Biochemist: The target is a Holliday junction resolvase, or possibly one domain of it. Its sequence: MPIKTYHKGARAERELIHFLNARGFSCVRSASSGGYMYPVDVVAMKKDVILTFEIKSWAKKPKLDKSKMARFKEWSANAGAFPFLAWYNENRWRFLTLKQAEENQYEDENWMSLDNLISVFGV

The starting minibinder: NRRNRPLTKKEKKVLKQIEEKSAELSRMIRAKRDGSDPDVTKFGIVEVHFQIKSLKNKFDRLRRQ

Backbone model:
């Protein structure tokens, strides 16, 4: 396996944070994402808006398992955050709301671009 | 061109869904602003907005067939 595949997730996460920073979000990433204590990969905050992201940089379309979904949902609700499944593939970001993932709505037309996501929050 | 063809039954159904969701979104925005419906939340409004975008993407895909 090429070494680039190993580093793709960390680079993709950093690039998403840079895009959100440029649009006025302050971001925090978990040092230990996906673990029991830290069910969220990135938290992005701007005044009255909090977003949470579970990030996948796989070649194939991701799906969240039910136990991870439940923990991600609870953490995000406690924080007052809007949760997304974020998929980086083919040099672009695609986003699915957690509700769409819960409802098994993974069809390609349901994934939104970063620009679509930002436009919804009016920022 | 293919864009001038009559709408199919499926396309008409998706357009109706877009219209219904857009009306729902407008109602929710007014209700949130006025405080007249406590079940309407900021997250509910955001989710309906994404549902509308998904339906518009579906309509565009059907028109290309």
């Amino acid at each position: 396996m090429p070494i680039k595949t190993y580093h793709k997730g960390a680079r993709a996460e950093r690039e998403l944070i840079h895009f959100l920073n440029a649009r006025g979000f302050s971001c925090v990433r978990s040092a230990s994402s996906g673990g029991y204590m830290y069910p969220v990969d990135v938290v992005a905050m701007k005044k009255d808006v909090i977003l949470t992201f579970e990030i996948k940089s796989w070649a194939k379309k991701p799906k969240l398992d039910k136990s991870k979904m439940a923990r991600f949902k609870e953490w995000s609700a406690n924080a007052g955050a809007f949760p997304f499944l974020a998929w980086y593939n083919e040099n672009r970001w695609r986003f699915l709301t957690l509700k769409q993932a819960e409802e098994n709505q993974y069809e390609d037309e349901n994934w939104m671009s970063l620009d679509n996501l930002i436009s919804v929050f009016g920022v | 061109n293919r864009r001038n063809r009559p709408l199919t039954k499926k396309e008409k159904k998706v357009l109706k869904q877009i219209e219904e969701k857009s009306a729902e979104l407008s109602r929710m925005i007014r209700a949130k602003r006025d405080g007249s419906d406590p079940d309407v939340t900021k997250f509910g409004i955001v989710e309906v907005h994404f549902q509308i975008k998904s339906l518009k993407n579906k309509f565009d895909r059907l028109r290309r067939q």

Where is the site?

Structural biologist: The binder's second helix lies across a hydrophobic patch including target F82, F84, M112, V120 and F121, with a polar rim. Every structure and outcome here is computed, with no experiment behind it. Edited positions are the binder's; the residues they touch are the target's.

Biochemist: Binder F43 rests on G80, A81 and F82, while E47 hydrogen-bonds to T97 and touches K99. Are F to Y at position 43 and E to G at position 47 likely to reinforce the interaction?

Structural biologist: No, they likely undermine it. The model cannot place this variant reliably, and either edit could be responsible.

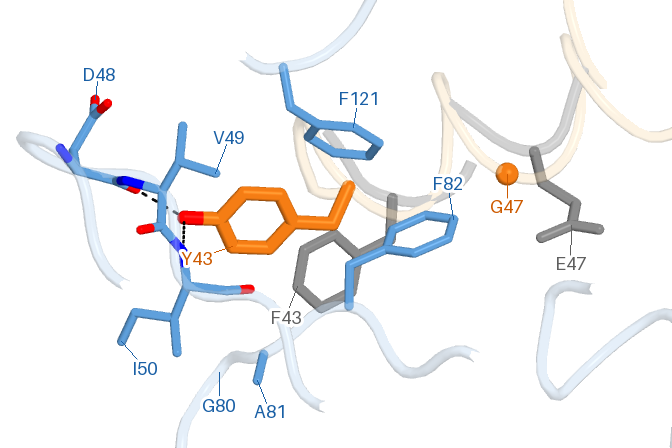
F to Y at position 43 and E to G at position 47 near target I50, G80 and F82, with old side chains gray, new ones orange and target residues blue. Throughout, dashed lines are the polar contacts of just the one model drawn; the text goes by what most predictions agree on, which may be fewer bonds.

Biochemist: F to S at position 43, on that same patch: good idea or bad?

Structural biologist: Bad; predicted binding drops, with no dependable pose. Serine probably leaves the ring's space empty.

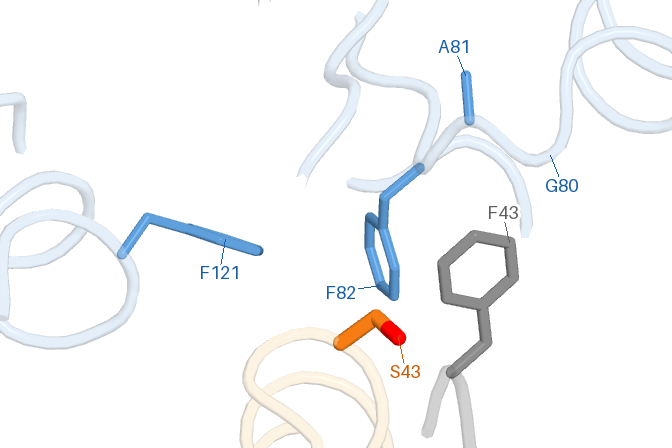
F to S at position 43, near target G80, A81 and F82.

Biochemist: Binder N57 hydrogen-bonds to E109's backbone. Assess whether N to E at position 57 damages binding.

Structural biologist: It does; modelled binding suffers and placement is uncertain. Glutamate cannot donate that bond and may repel E109.

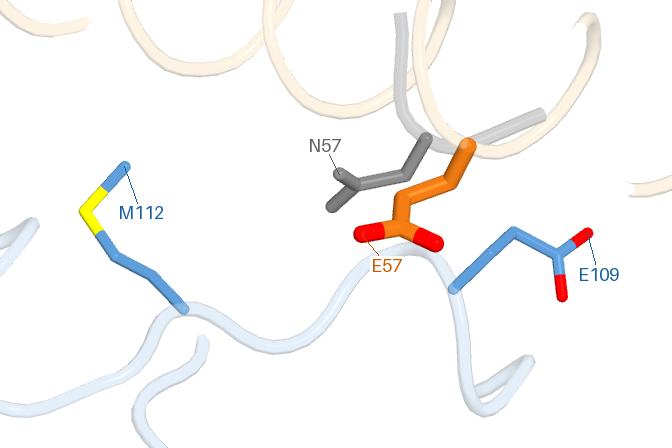
N to E at position 57, near target E109 and M112.

Biochemist: Binder S54 hydrogen-bonds to Q100 and N110. With S to N at position 54, should we expect improvement?

Structural biologist: No, expect a decline. No clear pose emerges; asparagine may be too bulky here.

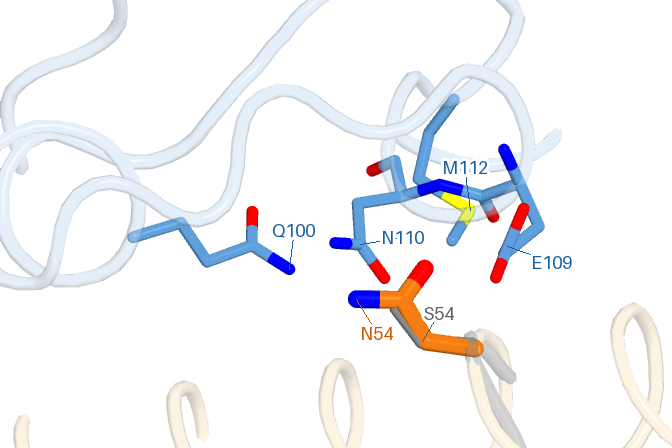
S to N at position 54, overlaid on the earlier design's pose, near target Q100 and N110.

Biochemist: Tell me whether F to L at position 43, against G80, A81 and F82, affects binding.

Structural biologist: It seems to: predicted binding weakens, without a settled pose. Greasiness alone apparently cannot replace a flat ring.

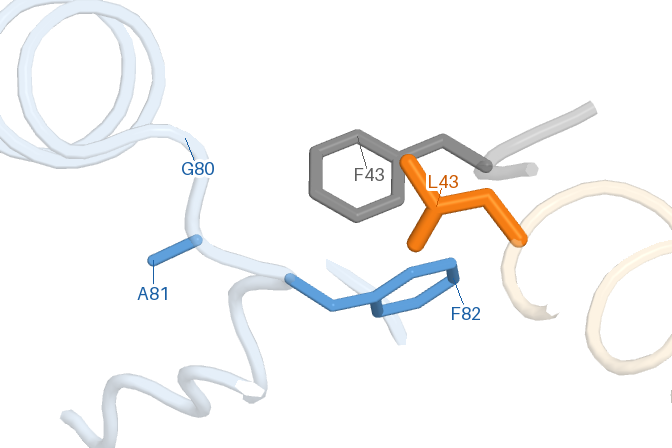
F to L at position 43, near target G80, A81 and F82.

Biochemist: Is E to F at position 47, beside T97 and K99, likely to strengthen the interaction?

Structural biologist: No, it likely weakens it, and the pose is doubtful. Phenylalanine cannot keep the T97 hydrogen bond, which may matter.

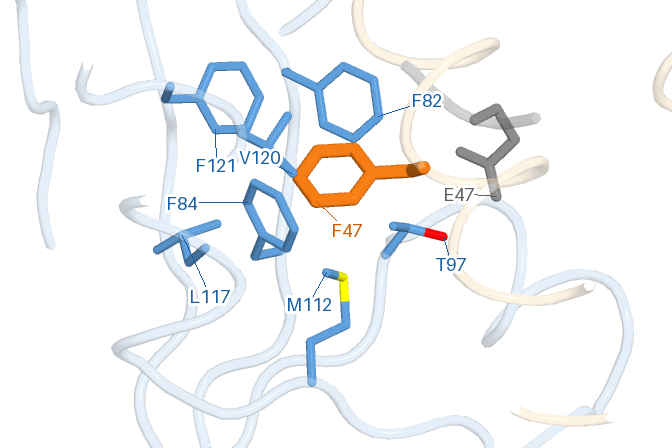
E to F at position 47, near target F82, F84 and T97.

Biochemist: F to Y at position 43 alone, where the ring meets G80, A81 and F82: good idea or bad?

Structural biologist: Good; predicted affinity rises sharply, making this the incumbent. Y43 still lies against A81 and F82 and hydrogen-bonds to the backbones of I50 and G80. Its hydroxyl probably anchors the ring. That implicates glycine in the earlier paired edit.

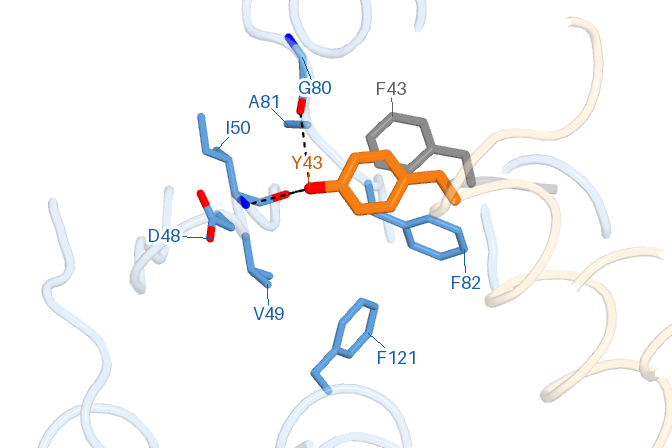
F to Y at position 43, near target I50, G80, A81 and F82.

Biochemist: Binder E47 now touches F82 as well as T97 and K99. Does E to H at position 47 damage binding?

Structural biologist: It does; modelled binding suffers badly, with no trustworthy pose. Like glycine and phenylalanine, histidine lacks the carboxylate that presumably suits T97 and the positive K99.

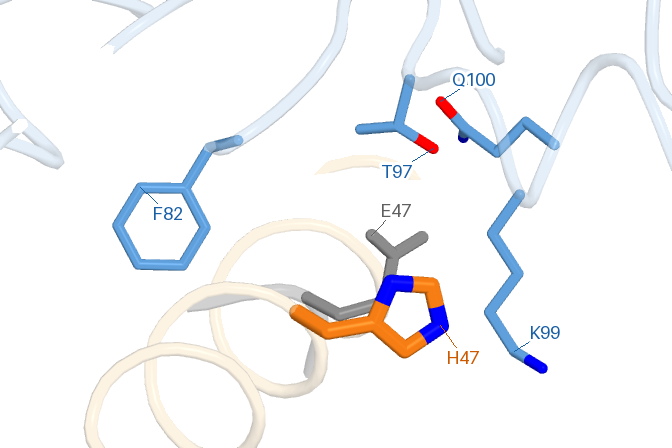
E to H at position 47, near target F82, T97 and K99.

Biochemist: Binder F50 contacts F82, F84, T97, M112, L117, V120 and F121. Should we expect improvement from F to L at position 50?

Structural biologist: No, expect a decline. L50 reaches only M112 and V120, probably underfilling the pocket. Binder K53 also loses M112, although K42 gains a salt bridge with D48 and Y43 reaches F121.

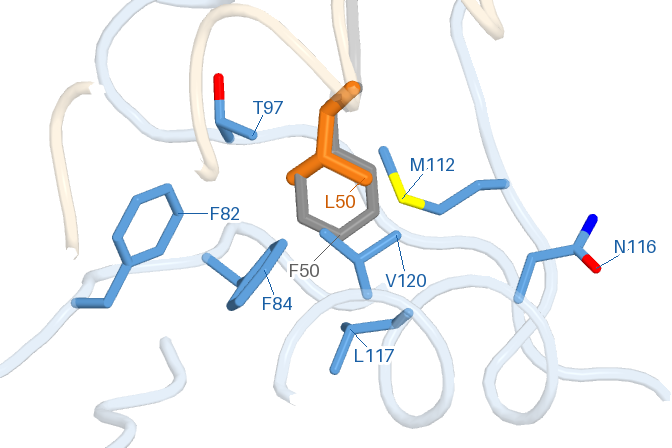
F to L at position 50, near target F82, F84, M112 and V120.

Biochemist: Binder K53 leans on M112 and V120. Tell me whether K to L at position 53 affects binding.

Structural biologist: It seems to: predicted binding improves, and the edit joins Y43 in the incumbent. L53 touches M112 and N116. Leucine plausibly covers the methionine without bringing a charge alongside.

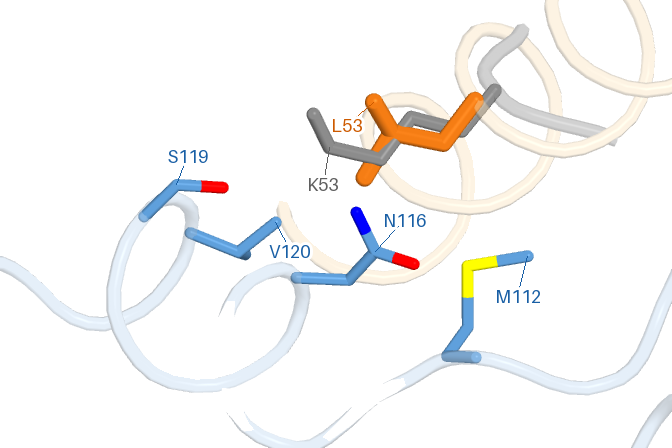
K to L at position 53, near target M112, N116 and V120.

Biochemist: Is F to N at position 50, in the pocket around F82 and F84, likely to reinforce the interaction?

Structural biologist: No, it likely undermines it severely. Placement becomes unreliable, and a small polar amide seems ill suited to those greasy walls.

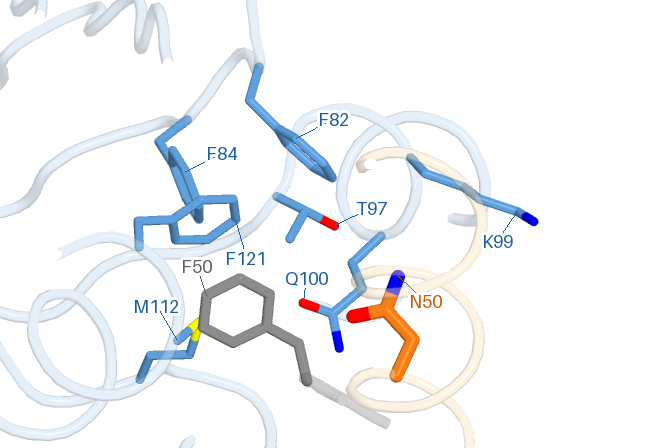
F to N at position 50, near target F82, F84 and M112.

Biochemist: Binder K42 hydrogen-bonds to D48's backbone, and F50 fills its pocket. K to E at position 42 with F to L at position 50: good idea or bad?

Structural biologist: Bad; predicted binding drops steeply, leaving no credible pose. Leucine alone cost less on an earlier incumbent, so repulsion between binder E42 and target D48 may contribute, though that edit is never isolated.

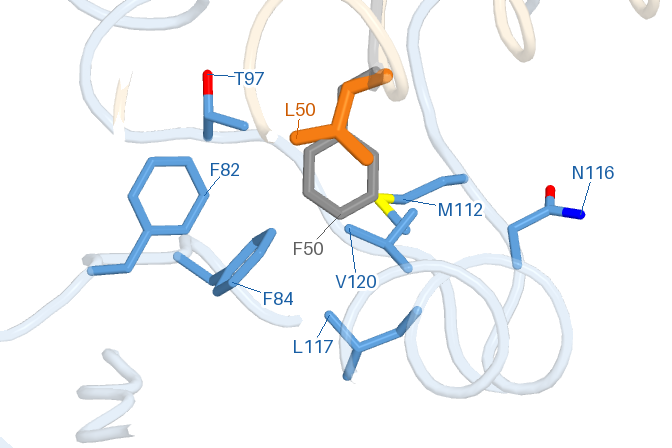
F to L at position 50, near target F82, F84 and M112.

Biochemist: Binder E24, in the first helix, has no lasting target contact. Assess whether E to K at position 24 damages binding.

Structural biologist: It doesn't; modelled binding is stable. Lysine makes no lasting contact either, probably being too distant. The incumbent stays.

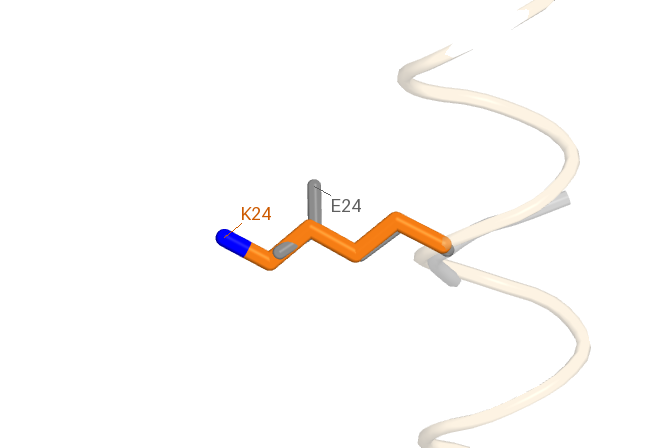
E to K at position 24, with no target residue close enough to draw.

Biochemist: Binder T8 sits in a loop without persistent target contact; V46 touches F82, V120 and F121. With T to N at position 8 and V to A at position 46, should we expect improvement?

Structural biologist: Yes, improvement is expected, and both enter the incumbent. N8 stays unengaged and A46 touches only F121, while binder K42 now nestles against D48 and Y43 against F121. Alanine may let the helix settle closer, but neither edit can be credited separately.

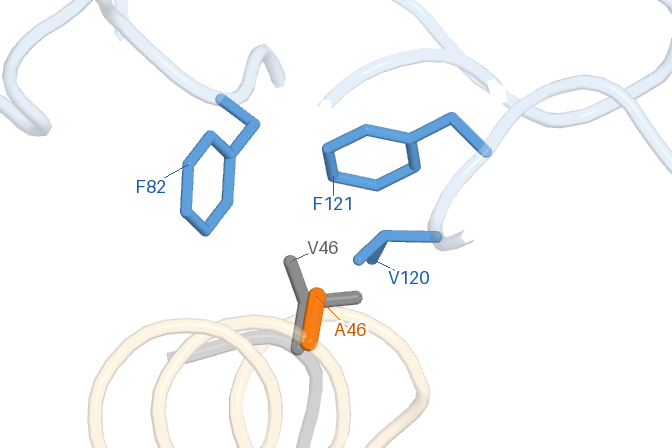
V to A at position 46, near target F82, V120 and F121.

Biochemist: Binder R27, in the first helix, makes no regular target contact. Tell me whether R to Y at position 27 affects binding.

Structural biologist: It doesn't appear to in the prediction. Tyrosine seems equally out of reach, and the incumbent stands.

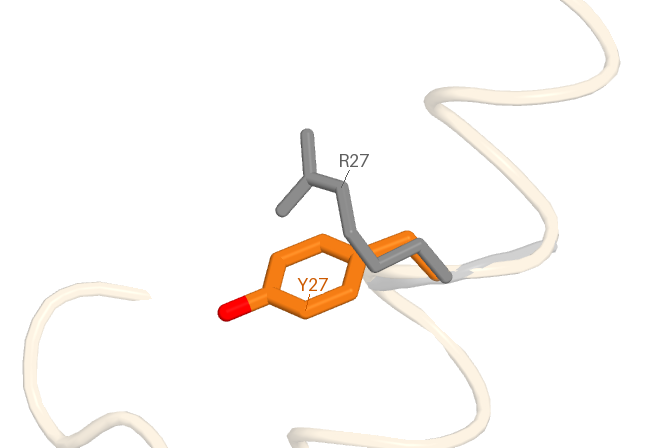
R to Y at position 27, with no target residue close enough to draw.

Biochemist: Is F to T at position 50, amid F82, F84 and their neighbours, likely to strengthen the interaction?

Structural biologist: No, it likely weakens it. T50 touches only T97 and M112, and binder L53 loses M112. Again, a smaller side chain probably cannot span the pocket.

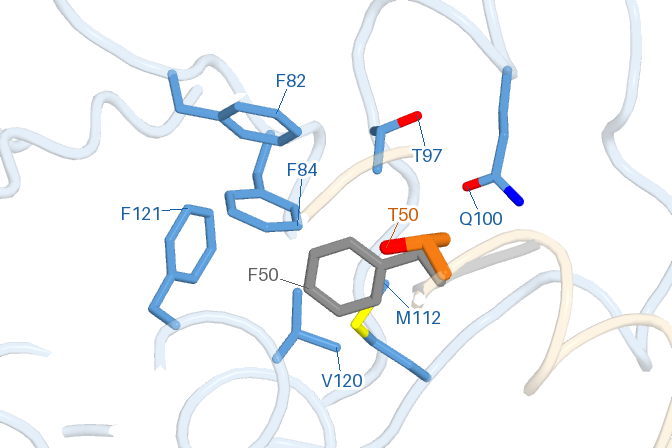
F to T at position 50, near target F82, T97 and M112.

Biochemist: Which design is best overall?

Structural biologist: The incumbent carrying N8, Y43, A46 and L53, with a confidently modelled interface and far better predicted binding than the start: NRRNRPLNKKEKKVLKQIEEKSAELSRMIRAKRDGSDPDVTKYGIAEVHFQILSLKNKFDRLRRQ

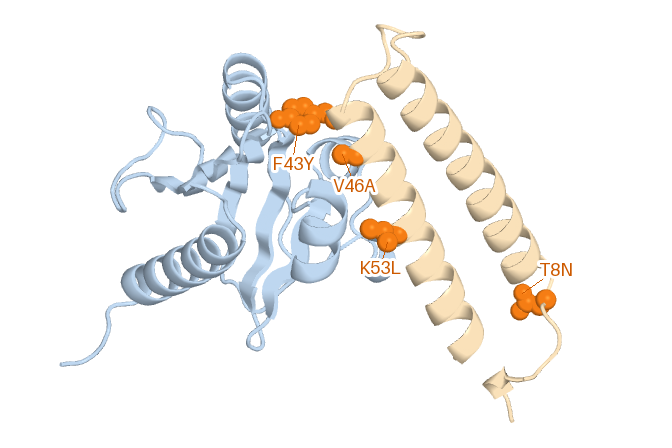
The final complex, with the target pale blue, the binder pale orange and side chains that differ from the start as orange spheres.

Biochemist: So what does this target want?

Structural biologist: The predictions favor aromatic anchors on the binder's second helix: tyrosine at 43, bonding to the target backbone at I50 and G80, and phenylalanine at 50, filling the hydrophobic pocket. They prefer leucine at 53 against M112 and accommodate alanine at 46. Around the rim, keep binder E47 for T97 and K99, S54 for Q100 and N110, and N57 for E109. Binder K42 and R61 supply modelled salt bridges to D48 and E109. Avoid smaller, nonaromatic residues at 43 and 50, losing glutamate at 47, enlarging 54, and acids facing E109 or, less certainly, D48.